# Fitting a minibinder to a tapeworm exonuclease domain

How does a small helical protein grip a surface that mixes oily side chains with charged ones? It has to cover the hydrophobic patches without stranding a charge away from water or a partner. Here that problem is posed by an exonuclease domain-containing protein from Diphyllobothriidae, and the binder has 78 residues. All structures and binding outcomes below are computed, not measured.

Target sequence: MAYALDCEMIAVYLPTSKKLKSIAARVSIVDSFGKVVIDEYCQPPYEVYSYNTEYSGITSDHLIGKMPYEELRSIVSALIEKKRIVGHDLKNDFRALGINHPGRLRFDTATDRTLRELAHLPLNKKPKLAKLLYLLTGENDH

Starting binder: ARRRRSFIERLAEYFANNRDGEDFLLFLLVKAYRSSPAGRRRLRSLVRRLRRELNRRGNSPFDSFFDVFDNLFDFLDD

In silico complex, binder last:
């Protein structure tokens, strides 16, 4: 069983250091049958520095009344336990979720060697999702 | 000059010779769900062209997965 996972992230202040951290504020998970298994927002555990709305689409209103971050993380962690996860640049998603998911269980479009070779991209660079989708949509396919 | 193969043609060859294509299609499902209407139209076009190219090559092991895409796109556009 495999799932596709995508997060939208906001920036929060860590309580002691005051350093900024990217944290998941929306998680979407779809199974191989096309069913949306999770599409949930969460309340961040710390003070928000920026909702990053231009990139995340998240405003403060989206998060009002939503489950706590730790509850959503626990639900996601239990769901994806020992499952293959597909996505783009998943290191960032798992860091923002605070989940350690084994690399052998990941298909990552940012680092997959075959996809990068098909797109004629250097193996030592991760393409941004927008660039990869641009290459894959055929907008340059004339 | 020799025509350079399109990305869709190269991607179809990947799917024809490799079963990891299901993971890529699953990735496209979550992007379709999260996309704007314009983004979904572009993804639908990509998926349709890929299916067409695989059928042209006589290799269509992903028909049930492409049906999942059609169902999702129909659902989201309603």
């Amino acid at each position: 069983m495999a799932y596709a996972l995508d997060c939208e992230m906001i920036a929060v202040y860590l309580p002691t250091s005051k350093k900024l951290k990217s944290i998941a504020a929306r998680v979407s998970i779809v199974d191989s049958f096309g069913k949306v298994v999770i599409d949930e927002y969460c309340q961040p555990p710390y003070e928000v520095y920026s909702y990053n709305t231009e990139y995340s689409g998240i405003t403060s209103d989206h998060l009002i009344g939503k489950m706590p971050y730790e509850e959503l993380r626990s639900i996601v962690s239990a769901l994806i336990e020992k499952k293959r996860i597909v996505g783009h640049d998943l290191k960032n998603d798992f860091r923002a979720l605070g989940i350690n998911h084994p690399g052998r269980l990941r298909f990552d479009t940012a680092t997959d060697r075959t996809l990068r070779e098909l797109a004629h991209l250097p193996l030592n660079k991760k393409p941004k999702l927008a660039k990869l989708l641009y290459l894959l949509t055929g907008e340059n396919d004339h | 000059a020799r025509r350079r193969r399109s990305f869709i043609e190269r991607l179809a060859e990947y799917f024809a010779n490799n079963r990891d294509g299901e993971d890529f299609l699953l990735f496209l499902l979550v992007k379709a769900y999260r996309s704007s209407p314009a983004g979904r139209r572009r993804l639908r076009s990509l998926v349709r062209r890929l299916r067409r190219e695989l059928n042209r090559r006589g290799n269509s092991p992903f028909d049930s997965f492409f049906d999942v895409f059609d169902n999702l796109f129909d659902f989201l556009d309603d």

Mutations always refer to the binder. Each variant is compared with its parent, the best design so far.

## Arg4Tyr + Leu26Lys + Leu29Val + Phe65Leu

Is this variant a gain, a loss or neutral for binding? A large predicted loss. The model cannot place it reliably on the target. In the parent, Leu26 of helix 2 rests against target Ala2, Tyr3, Ala4 and Val86. A charge in that nonpolar patch is a plausible culprit, though three other mutations accompany it.

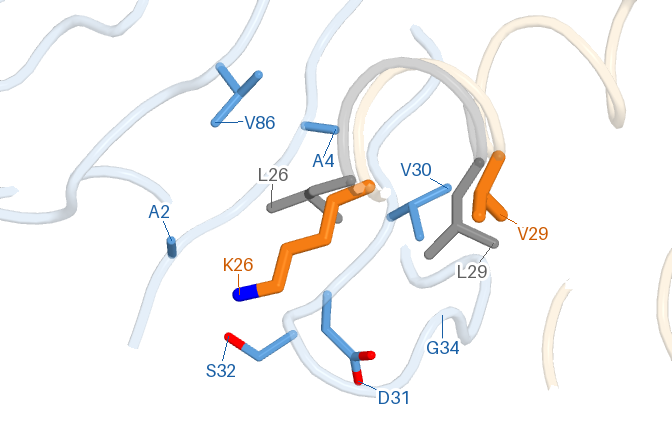
Leu26Lys and Leu29Val near target Ala4, Val30 and Val86, with old side chains gray, new ones orange and target residues blue. Dashes in these pictures mark polar contacts in a single prediction; some don't hold up in repeat predictions, and the text doesn't count them.

## Phe24Leu + Lys31Ile

Is Phe24Leu + Lys31Ile likely to strengthen binding? No, it is predicted to weaken it. In helix 2, Phe24 spans target Phe107, Thr109, Leu115 and Leu136, whereas the smaller leucine reaches only Leu115. Ile31 adds contact with target Leu133 but gives up the lysine's salt bridge to Asp6. Either sacrifice could matter.

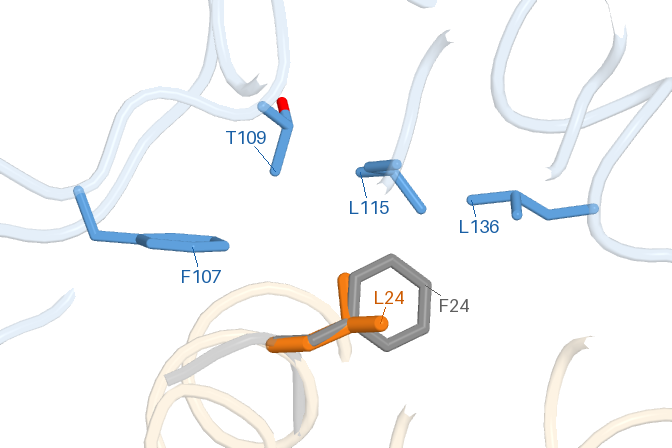
Phe24Leu beside target Phe107, Thr109, Leu115 and Leu136.

## Leu11Phe + Phe24Tyr + Leu26Ile + Arg34Lys

Would this be a stronger or a weaker candidate? Far weaker, the prediction suggests. No dependable binding arrangement emerges. The substitutions look conservative, but three alter well-connected helix 2 residues, including Arg34, which pairs with target Asp6 and Glu8. Modest changes of shape may add up.

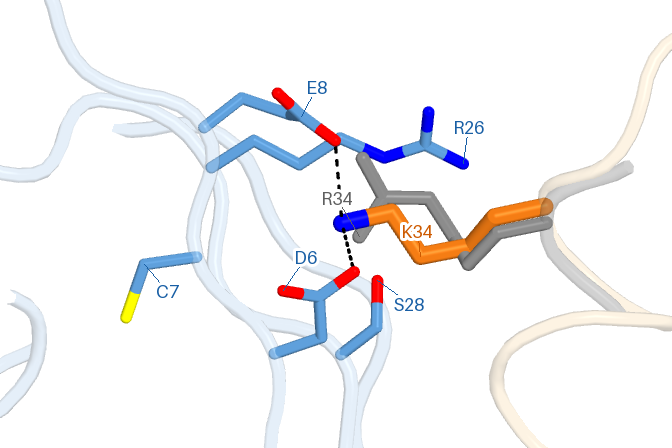
Arg34Lys near target Asp6, Glu8, Arg26 and Ser28.

## Leu29Ile + Arg34Lys

Would Leu29Ile + Arg34Lys bind any differently from the parent? Yes, more weakly in the model. Lys34 keeps both salt bridges but loses arginine's hydrogen bond to target Ser28, while Ile29 settles against target Val30 and Gly34. Charge alone may not replace arginine's broad guanidinium group, although the two mutations are not separated.

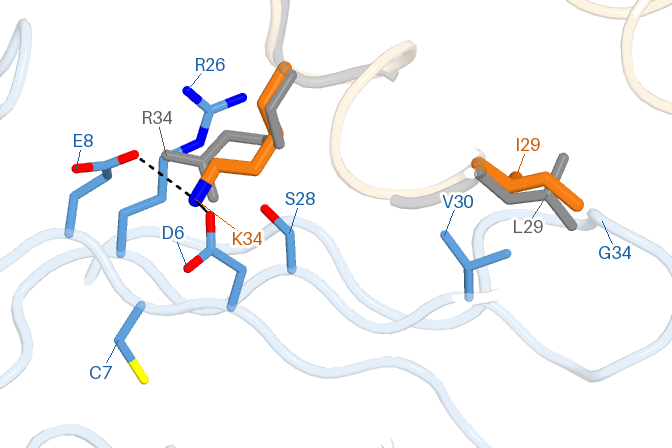
Arg34Lys and Leu29Ile with target Asp6, Glu8, Ser28, Val30 and Gly34.

## Tyr14Ser + Asp23Trp + Phe27Tyr + Tyr33His

Does this variant retain, exceed or fall short of the parent's binding? It is predicted to fall far short. Its position on the target becomes uncertain. Asp23Trp removes a salt bridge to target Arg84, and Tyr14Ser removes a ring lying against target Thr114 and Leu118. With both other rings altered too, no single cause stands out.

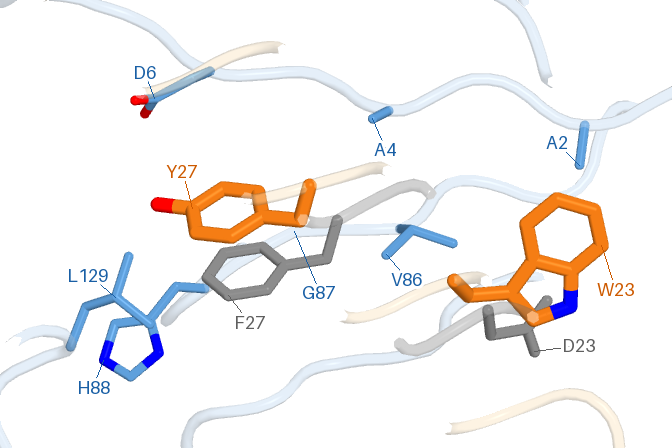
Phe27Tyr and Asp23Trp near target Val86, Gly87, His88 and Leu129.

## Asp20Asn + Val68Ala

If built, would Asp20Asn + Val68Ala beat the parent? Most likely yes, by the prediction. Asp20, in helix 2, has no lasting contact, but Asn20 touches target Phe107 and hydrogen bonds to Asp112. Removing a negative charge near that aspartate plausibly helps. Ala68, in helix 4, still meets target Phe33. Both mutations carry forward.

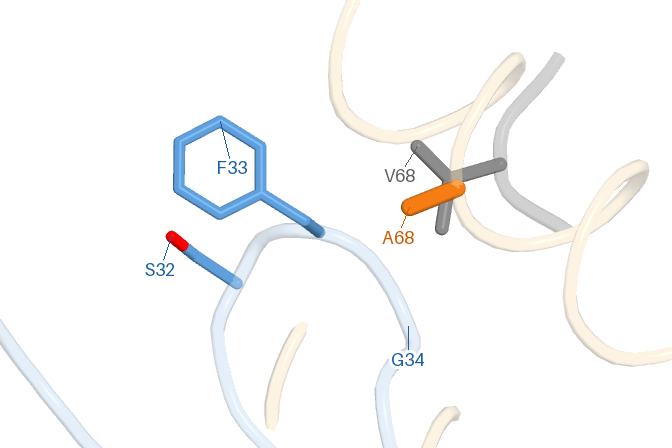
Val68Ala beside target Ser32, Phe33 and Gly34.

## Phe27Gln + Arg34Ile

Gain, loss or neutral for Phe27Gln + Arg34Ile? A large computed loss. No credible complex results. The parent's Phe27 lies against target Gly87, His88, Thr109 and Leu133. This variant discards both that ring and the charge facing target Asp6 and Glu8.

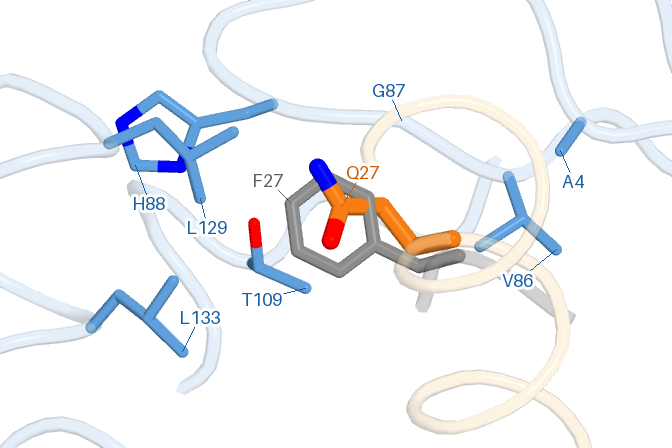
Phe27Gln among target Gly87, His88, Thr109 and Leu133.

## Leu26Asn + Phe27Asn

Is Leu26Asn + Phe27Asn likely to tighten binding? No, it is expected to weaken it greatly. The model finds no trustworthy fit. Two hydrophobic residues in the middle of helix 2 become short amides, which probably fill the space poorly and are costly to remove from water.

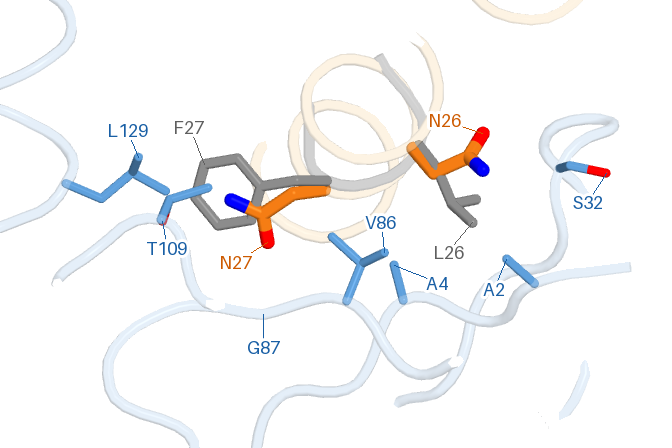
Phe27Asn and Leu26Asn near target Ala2, Ala4, Val86 and Thr109.

## Phe27Gln + Leu46Met

Does Phe27Gln + Leu46Met make a stronger or a weaker candidate? Much weaker, as modelled. Again the binder has no settled placement. Replacing Leu46, which touches target Leu136 from helix 3, with methionine is chemically mild, so suspicion falls on losing the ring at 27, this time with Arg34 intact.

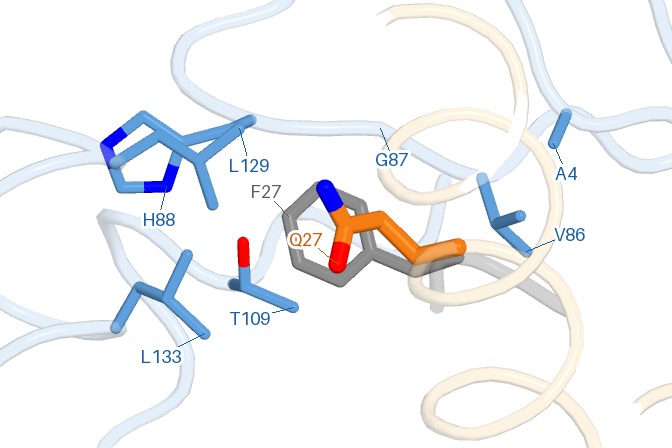
Phe27Gln with target Val86, Gly87, His88 and Thr109.

## Val30Ile + Ser64Arg

Would Val30Ile + Ser64Arg change how the binder holds the target? Yes, it is predicted to hold more strongly. Ile30, in helix 2, keeps valine's contacts with target Ala4 and Val30 and adds Leu5, Asp6 and Ser28, apparently filling spare room. In helix 4, Arg64 hydrogen bonds to the backbone of target Ser32 and leans on Phe33, where serine made no lasting contact. Both join the parent.

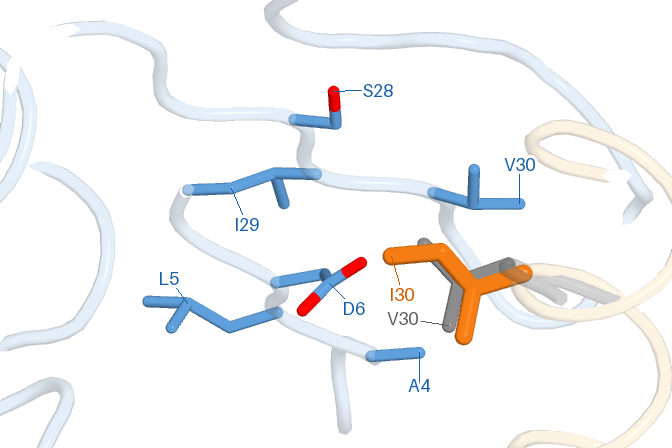
Val30Ile against target Ala4, Leu5, Asp6, Ser28 and Val30.

## Arg42Ala + Arg64Phe

Does Arg42Ala + Arg64Phe match, exceed or fall short of the parent? It matches it in predicted binding. Ala42, in helix 3, loses touch with target Glu139. Phe64 trades the backbone hydrogen bond for packing against target Ser32 and Phe33, so that bond seems replaceable. The parent stays.

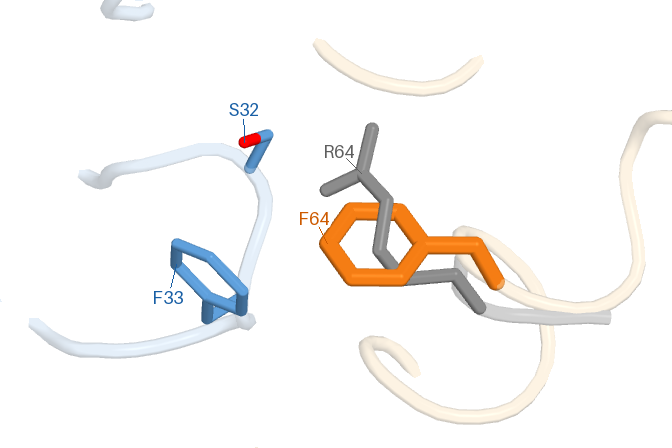
Arg64Phe beside target Ser32 and Phe33.

## Phe7Leu + Asn55Asp + Phe69Leu

Once made, would this variant outdo the parent? Most likely, according to the model. Leu7, in helix 1, keeps target Leu135 and Leu136 but loses Leu118. Positions 55 and 69 make no lasting target contact before or after. The contacts do not explain the gain, and all three mutations are kept.

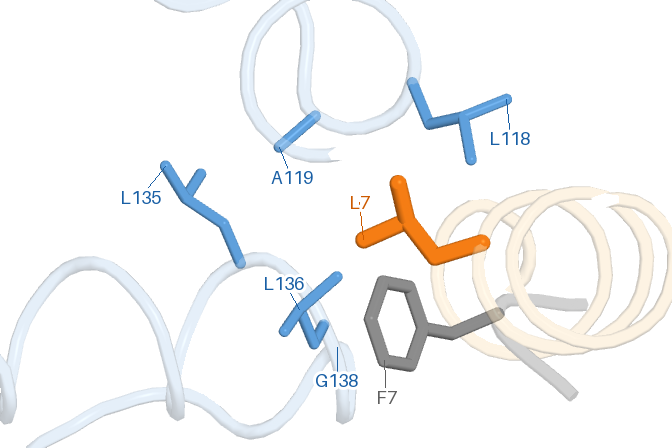
Phe7Leu near target Leu118, Leu135 and Leu136.

## Arg10Lys + Phe27Tyr + Arg42Ile + Leu72Met

Does this combination count as a gain, a loss or neutral? A predicted gain. The binder shifts, and Tyr27 exchanges target Leu129 for Val86 and Leu136. Where Arg42 only grazed target Glu139, Ile42 lies along Lys131, Leu132 and Leu135, a helical surface suited to a nonpolar side chain. Met72 newly reaches target Gly34, and Lys10 swaps target His120 for Leu121.

All four carry forward, with the credit undivided. Evidently Phe27Tyr, which also appeared in a much weaker variant, can be accommodated.

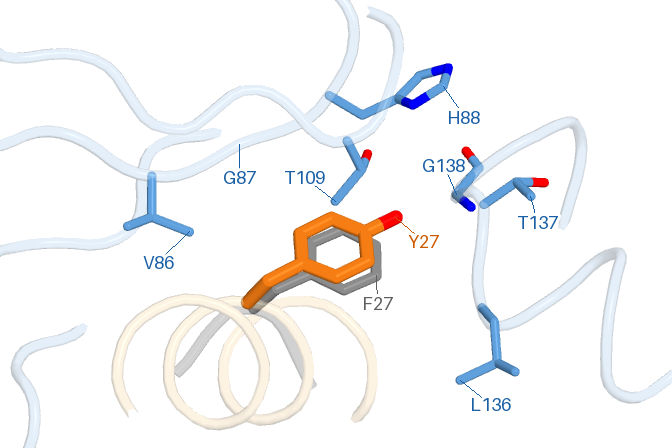
Phe27Tyr among target Val86, Gly87, His88, Thr109 and Leu136.

## Ile8Ala + Tyr33Phe

Should Ile8Ala + Tyr33Phe strengthen binding? No, the model expects it to weaken. Without a hydroxyl, the binder's Phe33 cannot hydrogen bond to target Asp39, though it keeps Val36 and adds Ser28. Position 8 has no lasting target contact, but trimming it could disturb helix 1. The binder shifts, and the cause remains open.

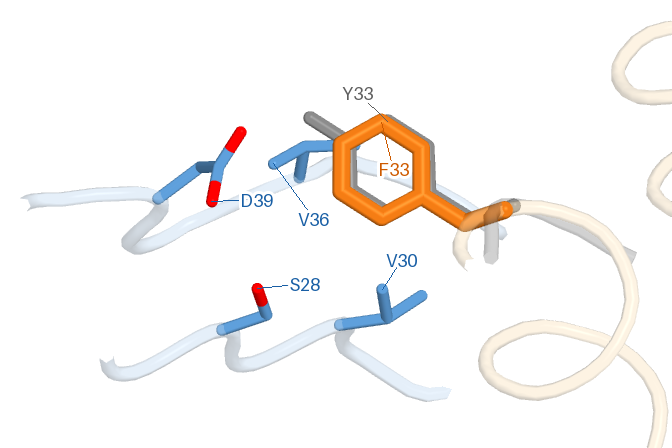
Tyr33Phe beside target Ser28, Val36 and Asp39.

## Leu11Met + Leu26Lys + Phe65Gln

Is this a stronger or a weaker candidate? Far weaker, by prediction. Lys26 keeps target Ala2 and Ser32 but loses Tyr3, Ala4, Asp31 and Val86, again suggesting that a charge fits this patch badly. Met11 also loosens from target Leu118, and Gln65 leaves Ser32.

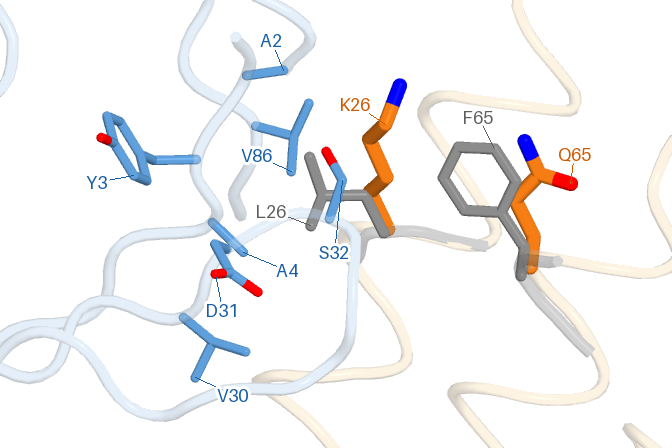
Leu26Lys and Phe65Gln near target Ala2, Ala4, Ser32 and Val86.

## Tyr33Phe + Phe65Met

Would Tyr33Phe + Phe65Met bind any differently? No, essentially the same in the model. Met65 preserves the contact with target Ser32. The hydrogen bond to target Asp39 disappears at no evident cost, which points toward Ile8Ala in the earlier loss. The parent is unchanged.

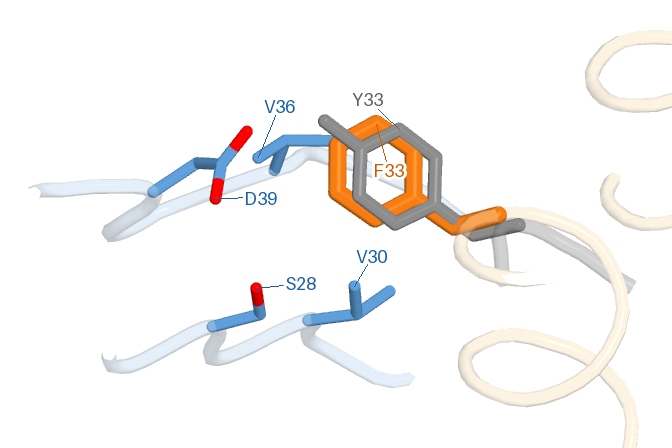
Tyr33Phe with target Ser28, Val30, Val36 and Asp39.

## Lys10Gln + Tyr27Phe

Does Lys10Gln + Tyr27Phe retain, exceed or fall short of the parent's binding? It retains it, as computed. Gln10 only brushes target Leu118. Phe27 keeps target Gly87, His88 and Thr109 while losing Val86 and Leu136, so the ring seems to matter more than the hydroxyl. Neither mutation is adopted.

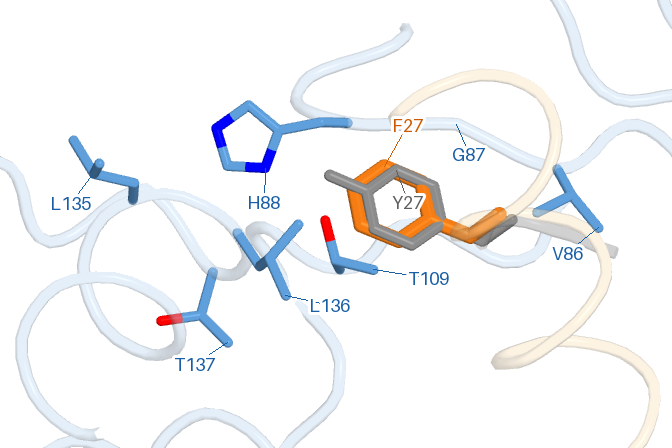
Tyr27Phe near target Val86, Gly87, His88, Thr109 and Leu136.

## Tyr33Phe + Arg41Ala

If built, would Tyr33Phe + Arg41Ala beat the parent? Probably not; they are predicted to be even. Position 41, in helix 3, makes no lasting target contact either way. The ring at 33 stays against target Val36 and Asp39, and its hydroxyl again appears dispensable. The parent stands.

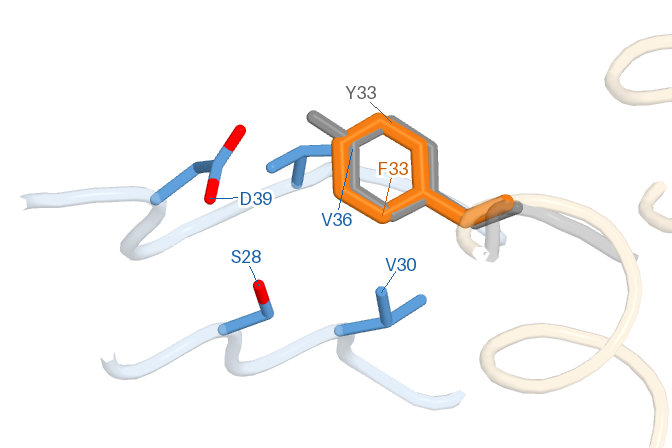
Tyr33Phe against target Ser28, Val36 and Asp39.

## What this target wants from a binder

The best design combines Phe7Leu + Arg10Lys + Asp20Asn + Phe27Tyr + Val30Ile + Arg42Ile + Asn55Asp + Ser64Arg + Val68Ala + Phe69Leu + Leu72Met. Its predicted binding is far better than that of the start, and its interface is modelled with confidence.

Final binder: ARRRRSLIEKLAEYFANNRNGEDFLLYLLIKAYRSSPAGRRILRSLVRRLRRELDRRGNSPFDRFFDALDNMFDFLDD

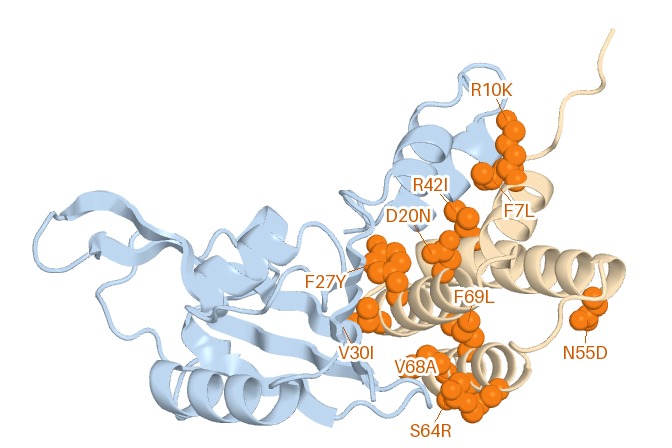
The final complex, with the target pale blue, the binder pale orange and side chains that differ from the start as orange spheres.

The predictions favor a hydrophobic face on helix 2: phenylalanine at 24 against target Leu115 and Leu136, leucine at 26 over Ala4 and Val86, phenylalanine or tyrosine at 27 against Gly87 and His88, and isoleucine at 30 on the target's strands. Either aromatic serves at 33. Complementary charges flank this face, with Asp23 meeting target Arg84 and Arg34 meeting Asp6 and Glu8.

Around it, the favored design sets Leu7, Leu11, Ile42 and Leu46 against the target's leucine-rich helices, while helix 4 covers the loop from target Ser32 to Gly34 and tolerates several side chains at 64 and 65.

The predictions argue against a charge or amide at 26, an amide at 27, and replacing Phe24 or Arg34, even conservatively. Since mutations always came in groups, each of these preferences is an inference.